# Fitting a helical minibinder to an archaeal transcriptional regulator

How does a small protein cover a surface that is both oily and charged? Nonpolar side chains gain from being buried, while charged ones pay for losing water unless they find a partner. This site, on a helix-turn-helix (HTH-type) transcriptional regulator from Thermococcaceae, mixes both kinds across helices and loops.

The target sequence, possibly one domain of the protein: MPVNARDKTKFIEIVERMLTRWGYGSTEARVYAVLLFHGEPMTISELAKETGLSRSSISIALSKLTREYFVTCKRRGRIKYFTAVPIFLEKFLKIPKDTLEREIKPLKSIVEKLMDEADEGRKRQLEDVKKELDVLECMLKKIIELEEKESECISSSRSS

The starting binder, 64 residues with two helices: MKKFSEEEIRIVIKVYEEQDRRYDEAERERRRSGGSISSIILAIKARLYNMMGFLAILILSLSS

Modelled complex:
């Protein structure tokens, strides 16, 4: 049974929102979300029909998505077909690594210095902040560890 | 590529709606905080919630 229209719309909106929050424009986000939902290769004409966007806007969006490894392009004759790449481990893992090294670690250092100089009331507040940073650090480290676990499972059961 | 099943679509929706709610709350609170350490932590939280929503898509893609 195909996915109902309400769930289709909601899935597309969610993926759009995820990419918009990640810094992509609305056109790129919508084109990617439709491709991801569809799961099979699509042409620009099919995307225009599905999204109501102009062919030129879609072509520009696809160029950017392809350059960023969100989409692949293959030709069948003179026609280009585009497919979403649901796995972009390089980009996915770079963000948590950068967040850990460039934000979490320096913030923990600052909070620890402030705690050394703080009175008891402020010290308690800073301890809560440090606890939140520790939880975030733990979560980020676990996301990063996905790459190590994937390496341990190098067997043929991994596609590629 | 992989076409998600009806059940997989619903899983993504359910997981993401919770993270989306947390994202919006963190962003609303961040805008009120005015650039303090709390503001930076809230921005990191919002980013993490967005990443965790996307993680569901990644895991389902790998499970095929």
């Amino acid at each position: 049974m195909p996915v109902n229209a309400r769930d289709k719309t909601k899935f597309i909106e969610i993926v759009e929102r995820m990419l918009t929050r990640w810094g992509y424009g609305s056109t790129e986000a919508r084109v990617y979300a439709v491709l991801l939902f569809h799961g099979e290769p699509m042409t620009i004409s099919e995307l225009a029909k599905e999204t109501g966007l102009s062919r030129s806007s879609i072509s520009i969006a696809l160029s950017k998505l392809t350059r960023e490894y969100f989409v692949t392009c293959k030709r069948r004759g003179r026609i280009k077909y585009f497919t979403a790449v649901p796995i972009f481990l390089e980009k996915f893992l770079k963000i948590p690594k950068d967040t850990l090294e460039r934000e979490i670690k320096p913030l923990k250092s600052i909070v620890e210095k402030l705690m050394d100089e703080a009175d008891e009331g402020r010290k308690r507040q800073l301890e809560d902040v440090k606890k939140e940073l520790d939880v975030l650090e733990c979560m980020l480290k676990k996301i990063i560890e996905l790459e190590e676990k994937e390496s341990e499972c190098i067997s043929s059961s991994r596609s590629s | 590529m992989k076409k998600f099943s009806e059940e997989e679509i619903r899983i993504v929706i359910k997981v993401y709606e919770e993270q989306d709610r947390r994202y919006d709350e963190a962003e609303r609170e961040r805008r009120r905080s005015g650039g303090s350490i709390s503001s930076i932590i809230l921005a990191i939280k919002a980013r993490l919630y967005n990443m965790m929503g996307f993680l569901a898509i990644l895991i389902l893609s790998l499970s095929s």

Nothing here is measured in a laboratory, and all structures and effects on binding are a model's predictions. Each design is built from and compared with the best one so far, called the parent.

1. What happens with K45→L, in the binder's second helix? The design comes out behind in the prediction. Lysine both rests against target L136 and forms a salt bridge with target E132, whereas leucine keeps only the nonpolar contact. The lost charge pair is the likely cost, and K45 stays.

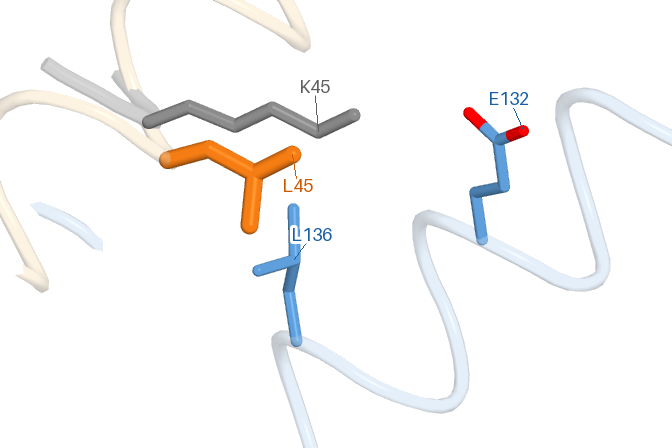
K45→L beside target E132 and L136, with the old side chain gray, the new one orange and target residues blue. In every panel, a dashed line is a polar contact in that particular model; the text counts only contacts that most of the models share.

2. How does Y23→R, in the first helix, fare? Predicted binding is about the same, and the parent is kept. Tyrosine lies against target R21, while arginine puts a like charge beside it, and binder D20 and D24 each lose a salt bridge. These changes look unfavorable, so the contacts do not explain the tie.

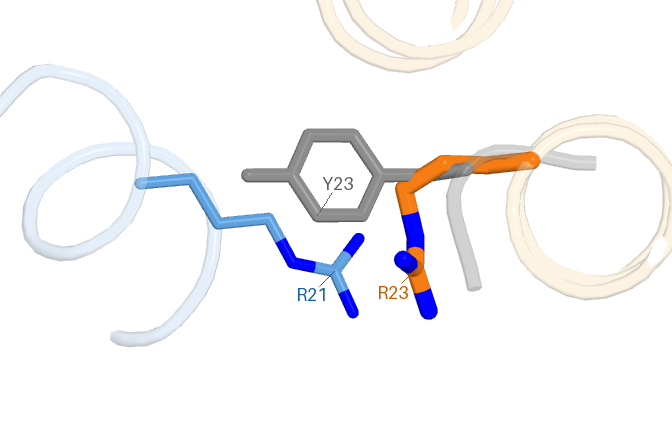
Y23→R beside target R21.

3. What about S38→R + L58→I, both in the second helix? The pair is predicted to strengthen binding, and this design becomes the parent. Neither residue at position 38 makes a lasting contact here. At 58, isoleucine keeps leucine's contacts with target I87 and F92 but drops L89. Nothing in this clearly accounts for the gain, and neither replacement can be credited alone.

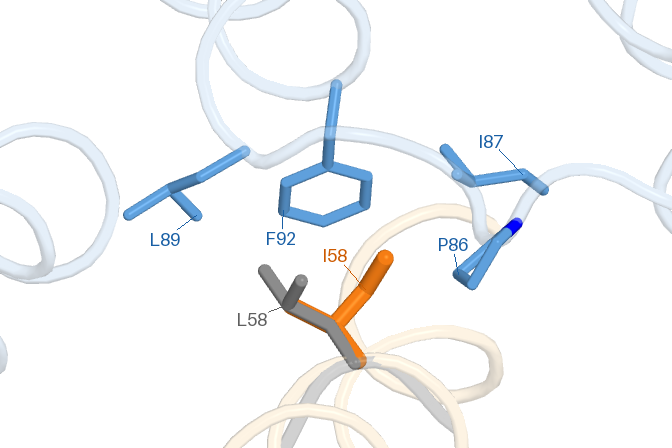
L58→I with target P86, I87, L89 and F92.

4. Does N50→W, midway along the second helix, help or hurt? By the model, it makes the design more likely to bind. The parent's asparagine touches only target R21. Tryptophan also reaches target W22, F92 and I95 and forms a hydrogen bond to the backbone of M18. Its broad ring probably helps by engaging more of the target than the short amide can, and it is carried forward.

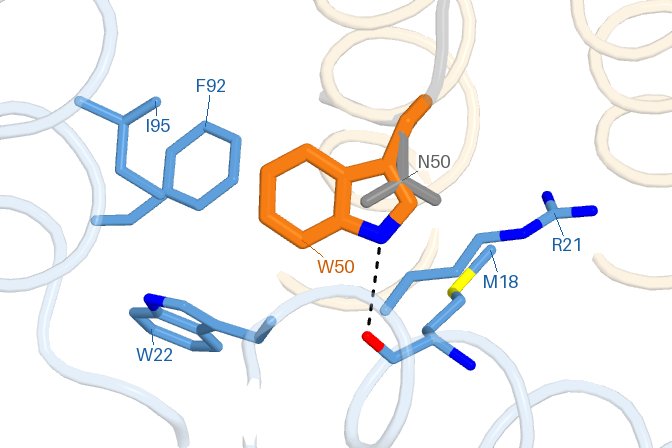
N50→W among target M18, R21, W22, F92 and I95.

5. What follows from I9→L, an exchange of isomers in the first helix? The design is predicted to bind worse. Isoleucine nestles among target V3, D7, F11 and F37, and leucine keeps all but D7, while binder E6 comes close to that same acidic residue. Since size is unchanged, the position of the branch seems to matter.

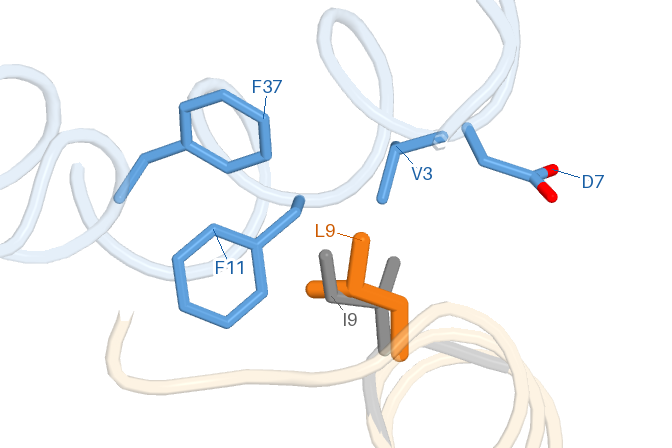
I9→L with target V3, D7, F11 and F37.

6. Where does I40→Y + S61→I, at opposite ends of the second helix, leave us? The result is inferior by the score. Tyrosine keeps the contact with target L107 and adds a hydrogen bond to E103. Isoleucine meets target L36, P86 and F88, where serine only grazes P86. However, binder I44 loses target T99 and binder R47 loses I95, so the additions may disturb existing packing, though which one does so is unknown.

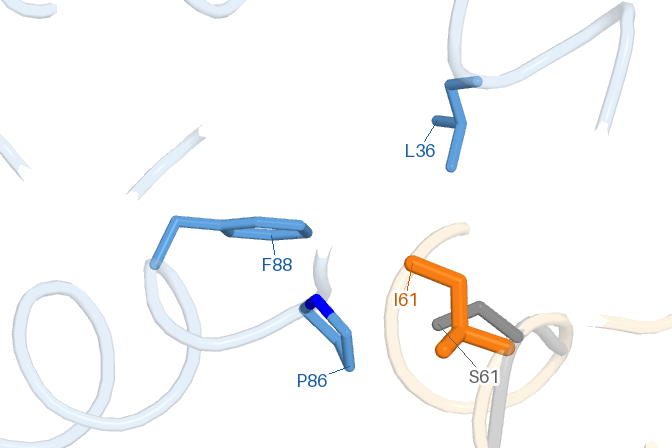
S61→I with target L36, P86 and F88.

7. What does an aromatic ring do in I9→Y? This design falls far behind in the prediction. The model cannot place it on the target with confidence, so there are no new contacts to read. Tyrosine may be too bulky for the space that isoleucine occupies among target V3, D7, F11 and F37.

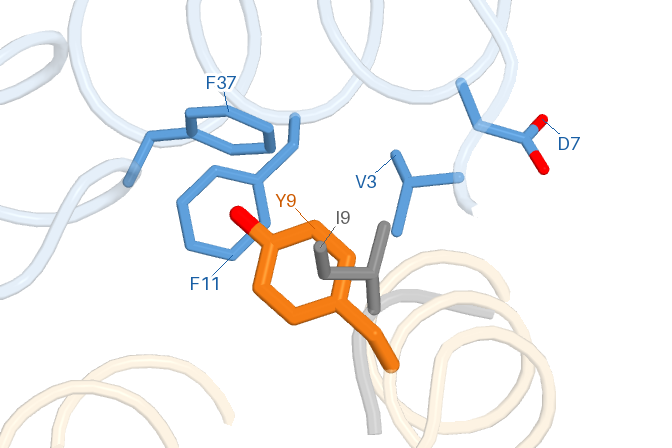
I9→Y laid onto the parent's pose, with target V3, D7, F11 and F37.

8. How does the second helix respond to I41→F? The replacement is predicted to weaken binding. Phenylalanine retains isoleucine's contacts with target E132 and L133 and adds L136, so lost contacts are not the explanation. Perhaps the larger, rigid side chain fits less comfortably against this target helix.

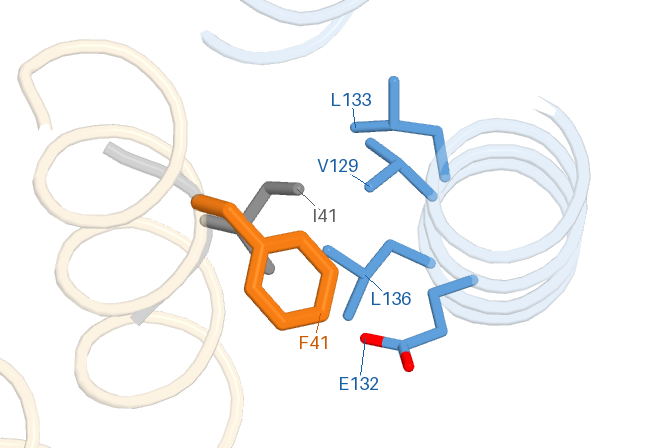
I41→F with target V129, E132, L133 and L136.

9. And what of I13→F, in the first helix? The model finds this design less likely to bind. The ring adds target F11 to isoleucine's partners D7, K10 and I14, but binder F4 loses its own contacts with target F11 and L36. One reading is that the new ring competes with the binder's opening loop for the same surface.

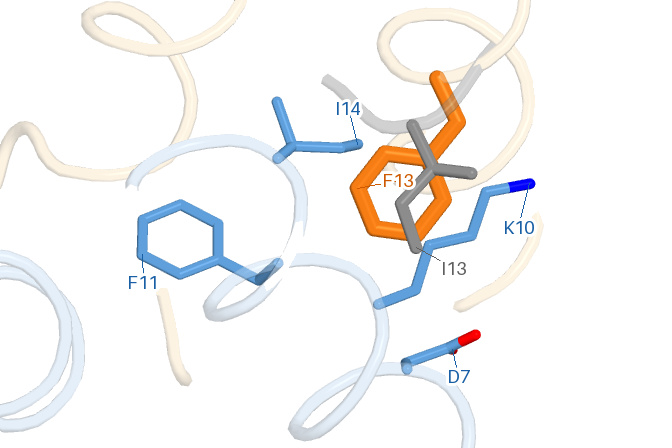
I13→F with target D7, K10, F11 and I14.

10. What comes of Y16→S + Y23→E, which makes the first helix more polar? Predicted binding is far worse. Serine keeps the contact with target I14 and the hydrogen bond to R17 but no longer reaches M18. Glutamate turns packing against target R21 into a salt bridge, while binder D20 loses its bridge to that arginine. Giving up two rings for an exchange of charge partners is plausibly a poor trade, though the two effects cannot be separated.

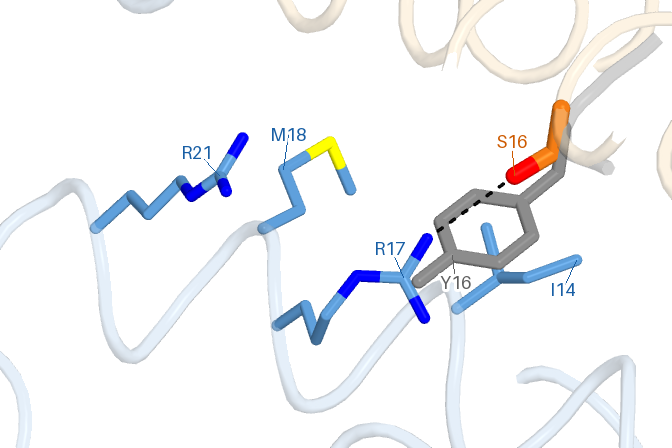
Y16→S with target I14, R17, M18 and R21.

11. Does one carbon matter in I13→V? It does, and the design comes out behind in the prediction. Valine still touches target K10 and I14 but falls short of D7. With phenylalanine also disfavored, position 13 appears to suit a side chain of isoleucine's size and shape.

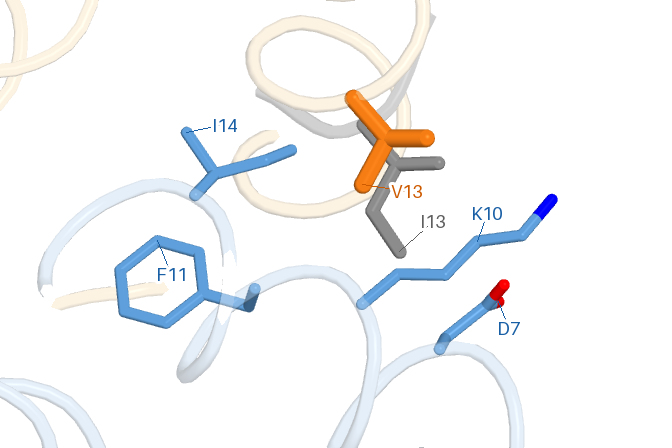
I13→V with target D7, K10, F11 and I14.

12. How does L55→I + S61→H, late in the second helix, compare with the parent? It is far inferior by the score. Leucine contacts target F92, I143 and L146, whereas isoleucine merely brushes I143. Histidine sits more fully against target P86 than serine does, but binder F54 loses target L19 and I87. Poorer nonpolar packing is a likely cause, and either replacement could contribute.

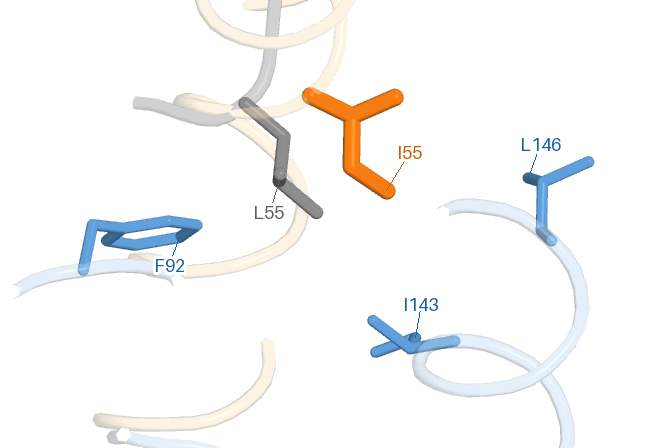
L55→I with target F92, I143 and L146.

13. What is the effect of D20→M + E27→M + I41→V, spread over both helices? The design is predicted to bind better, and all three replacements pass into the parent. Position 20 gives up salt bridges to target R17 and R21, and position 27 has no stable partner before or after. Valine keeps target L133 and releases E132. The contacts offer no clear reason for the gain, but they suggest that those two bridges are dispensable here.

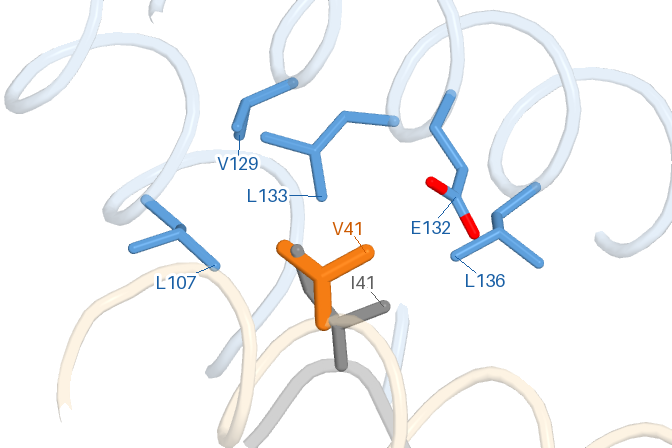
I41→V with target L107, V129, E132, L133 and L136.

14. Which way does V12→A, in the first helix, move the prediction? It points to weaker binding. Valine lies against target F11 and I14, while alanine holds no lasting contact. The two missing methyl groups probably leave this nonpolar patch less well covered, and new contacts from binder L55 and I58 do not make up the difference.

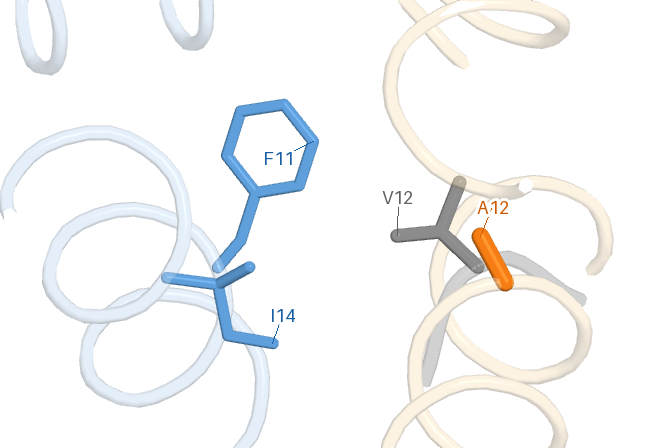
V12→A with target F11 and I14.

15. What happens when W50→E swaps a ring for an acid? The design comes out ahead in the prediction and becomes the parent. In the outgoing parent, tryptophan touches only target R21, having lost its earlier spread of contacts. Glutamate lies against both target R17 and R21 and forms a salt bridge with each. Both gains at this position may come from engaging more of the target, by whichever chemistry suits the parent of the moment.

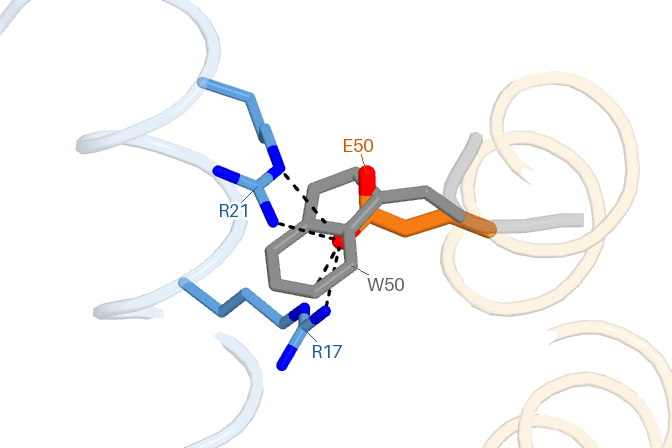
W50→E with target R17 and R21.

16. Does shortening an acid in the first helix, E17→D, make a difference? The design is about level with the parent by the score, so E17 stays. Both acids form a salt bridge with target K10, which suggests that charge matters more here than exact length.

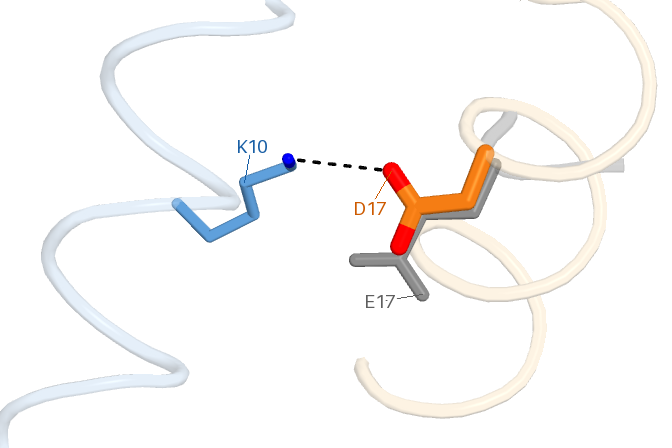
E17→D beside target K10.

17. What should we expect of I9→M + M51→W + I57→E, involving both helices? By the model, the design is far less likely to bind. Methionine loses isoleucine's hold on target V3, F11 and F37. Tryptophan keeps target I95 and P96 and adds F92, L93 and I143, with a hydrogen bond to the F92 backbone. Position 57 leaves target I14 and M18 for K10. The whole binder shifts, and losing two nonpolar anchors may outweigh the ring's additions, though no single replacement can be blamed.

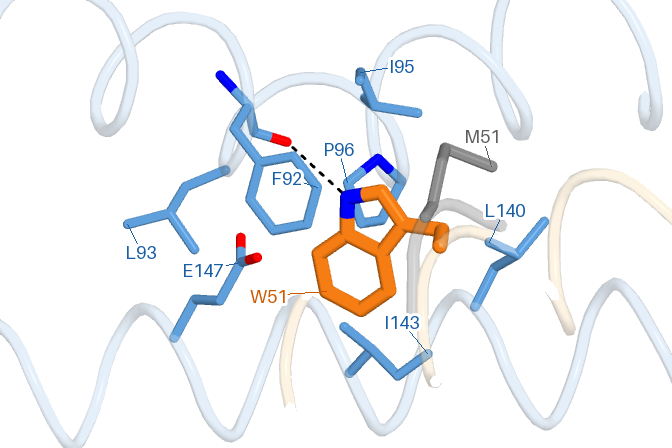
M51→W with target F92, L93, I95, P96, L140, I143 and E147.

18. How does a positive charge fare in the second helix with V41→R? It is predicted to weaken binding greatly. Valine's contact with target L133 gives way to a salt bridge with E132, while binder R38, which pairs with E132 in the parent, loses that bridge. The new arginine seems to sacrifice packing only to take a neighbor's partner. As with phenylalanine, size may also count against it.

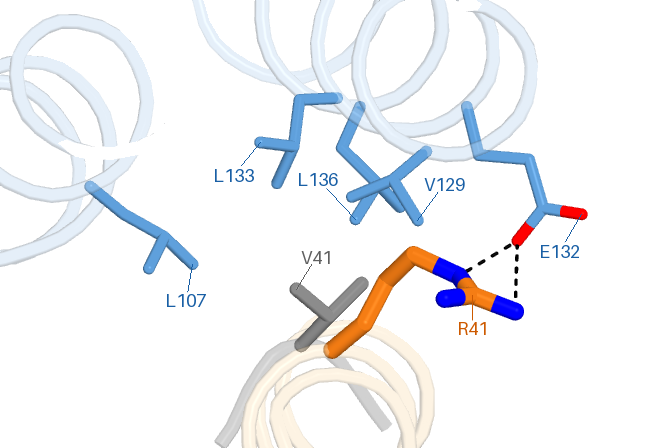
V41→R with target L107, V129, E132, L133 and L136.

The best overall is design 15, which differs from the start by D20→M + E27→M + S38→R + I41→V + N50→E + L58→I. It is predicted to bind far better than the starting binder, and the model is confident of its interface.

Its sequence: MKKFSEEEIRIVIKVYEEQMRRYDEAMRERRRSGGSIRSIVLAIKARLYEMMGFLAIIILSLSS

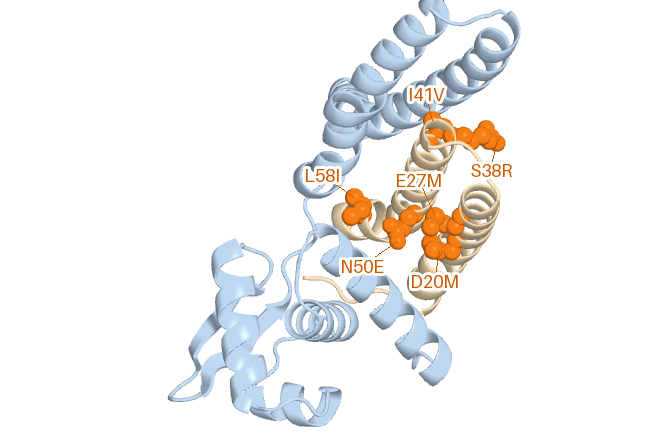
The final complex, with the target pale blue, the binder pale orange and side chains that differ from the start as orange spheres.

What, then, does this target want from a binder? Along the first helix, the predictions favor branched nonpolar side chains of closely matched size: I9, V12 and I13, lying against target V3, D7, K10, F11 and F37. Binder Y16 continues this face over target I14 and R17. In the second helix, the favored design sets a compact V41 against target L133, F54 and I57 against I14 and M18, M51 against I95 and P96, and L55 and I58 against F92. Support for most of these second-helix choices comes from modelled contacts or combined replacements.

Charge is favored where it has a partner. Binder E50 pairs with target R17 and R21, and either acid at binder position 17 pairs with target K10. Binder R47 meets target E103 and binder R38 meets target E132, while lysine is preferred to leucine at binder position 45.

The predictions disfavor aromatic rings at binder positions 9, 13 and 41, leucine at 9, smaller side chains at 12 and 13, and replacing both Y16 and Y23 with smaller polar residues. They also disfavor arginine at 41, where a new salt bridge comes at the expense of an existing one.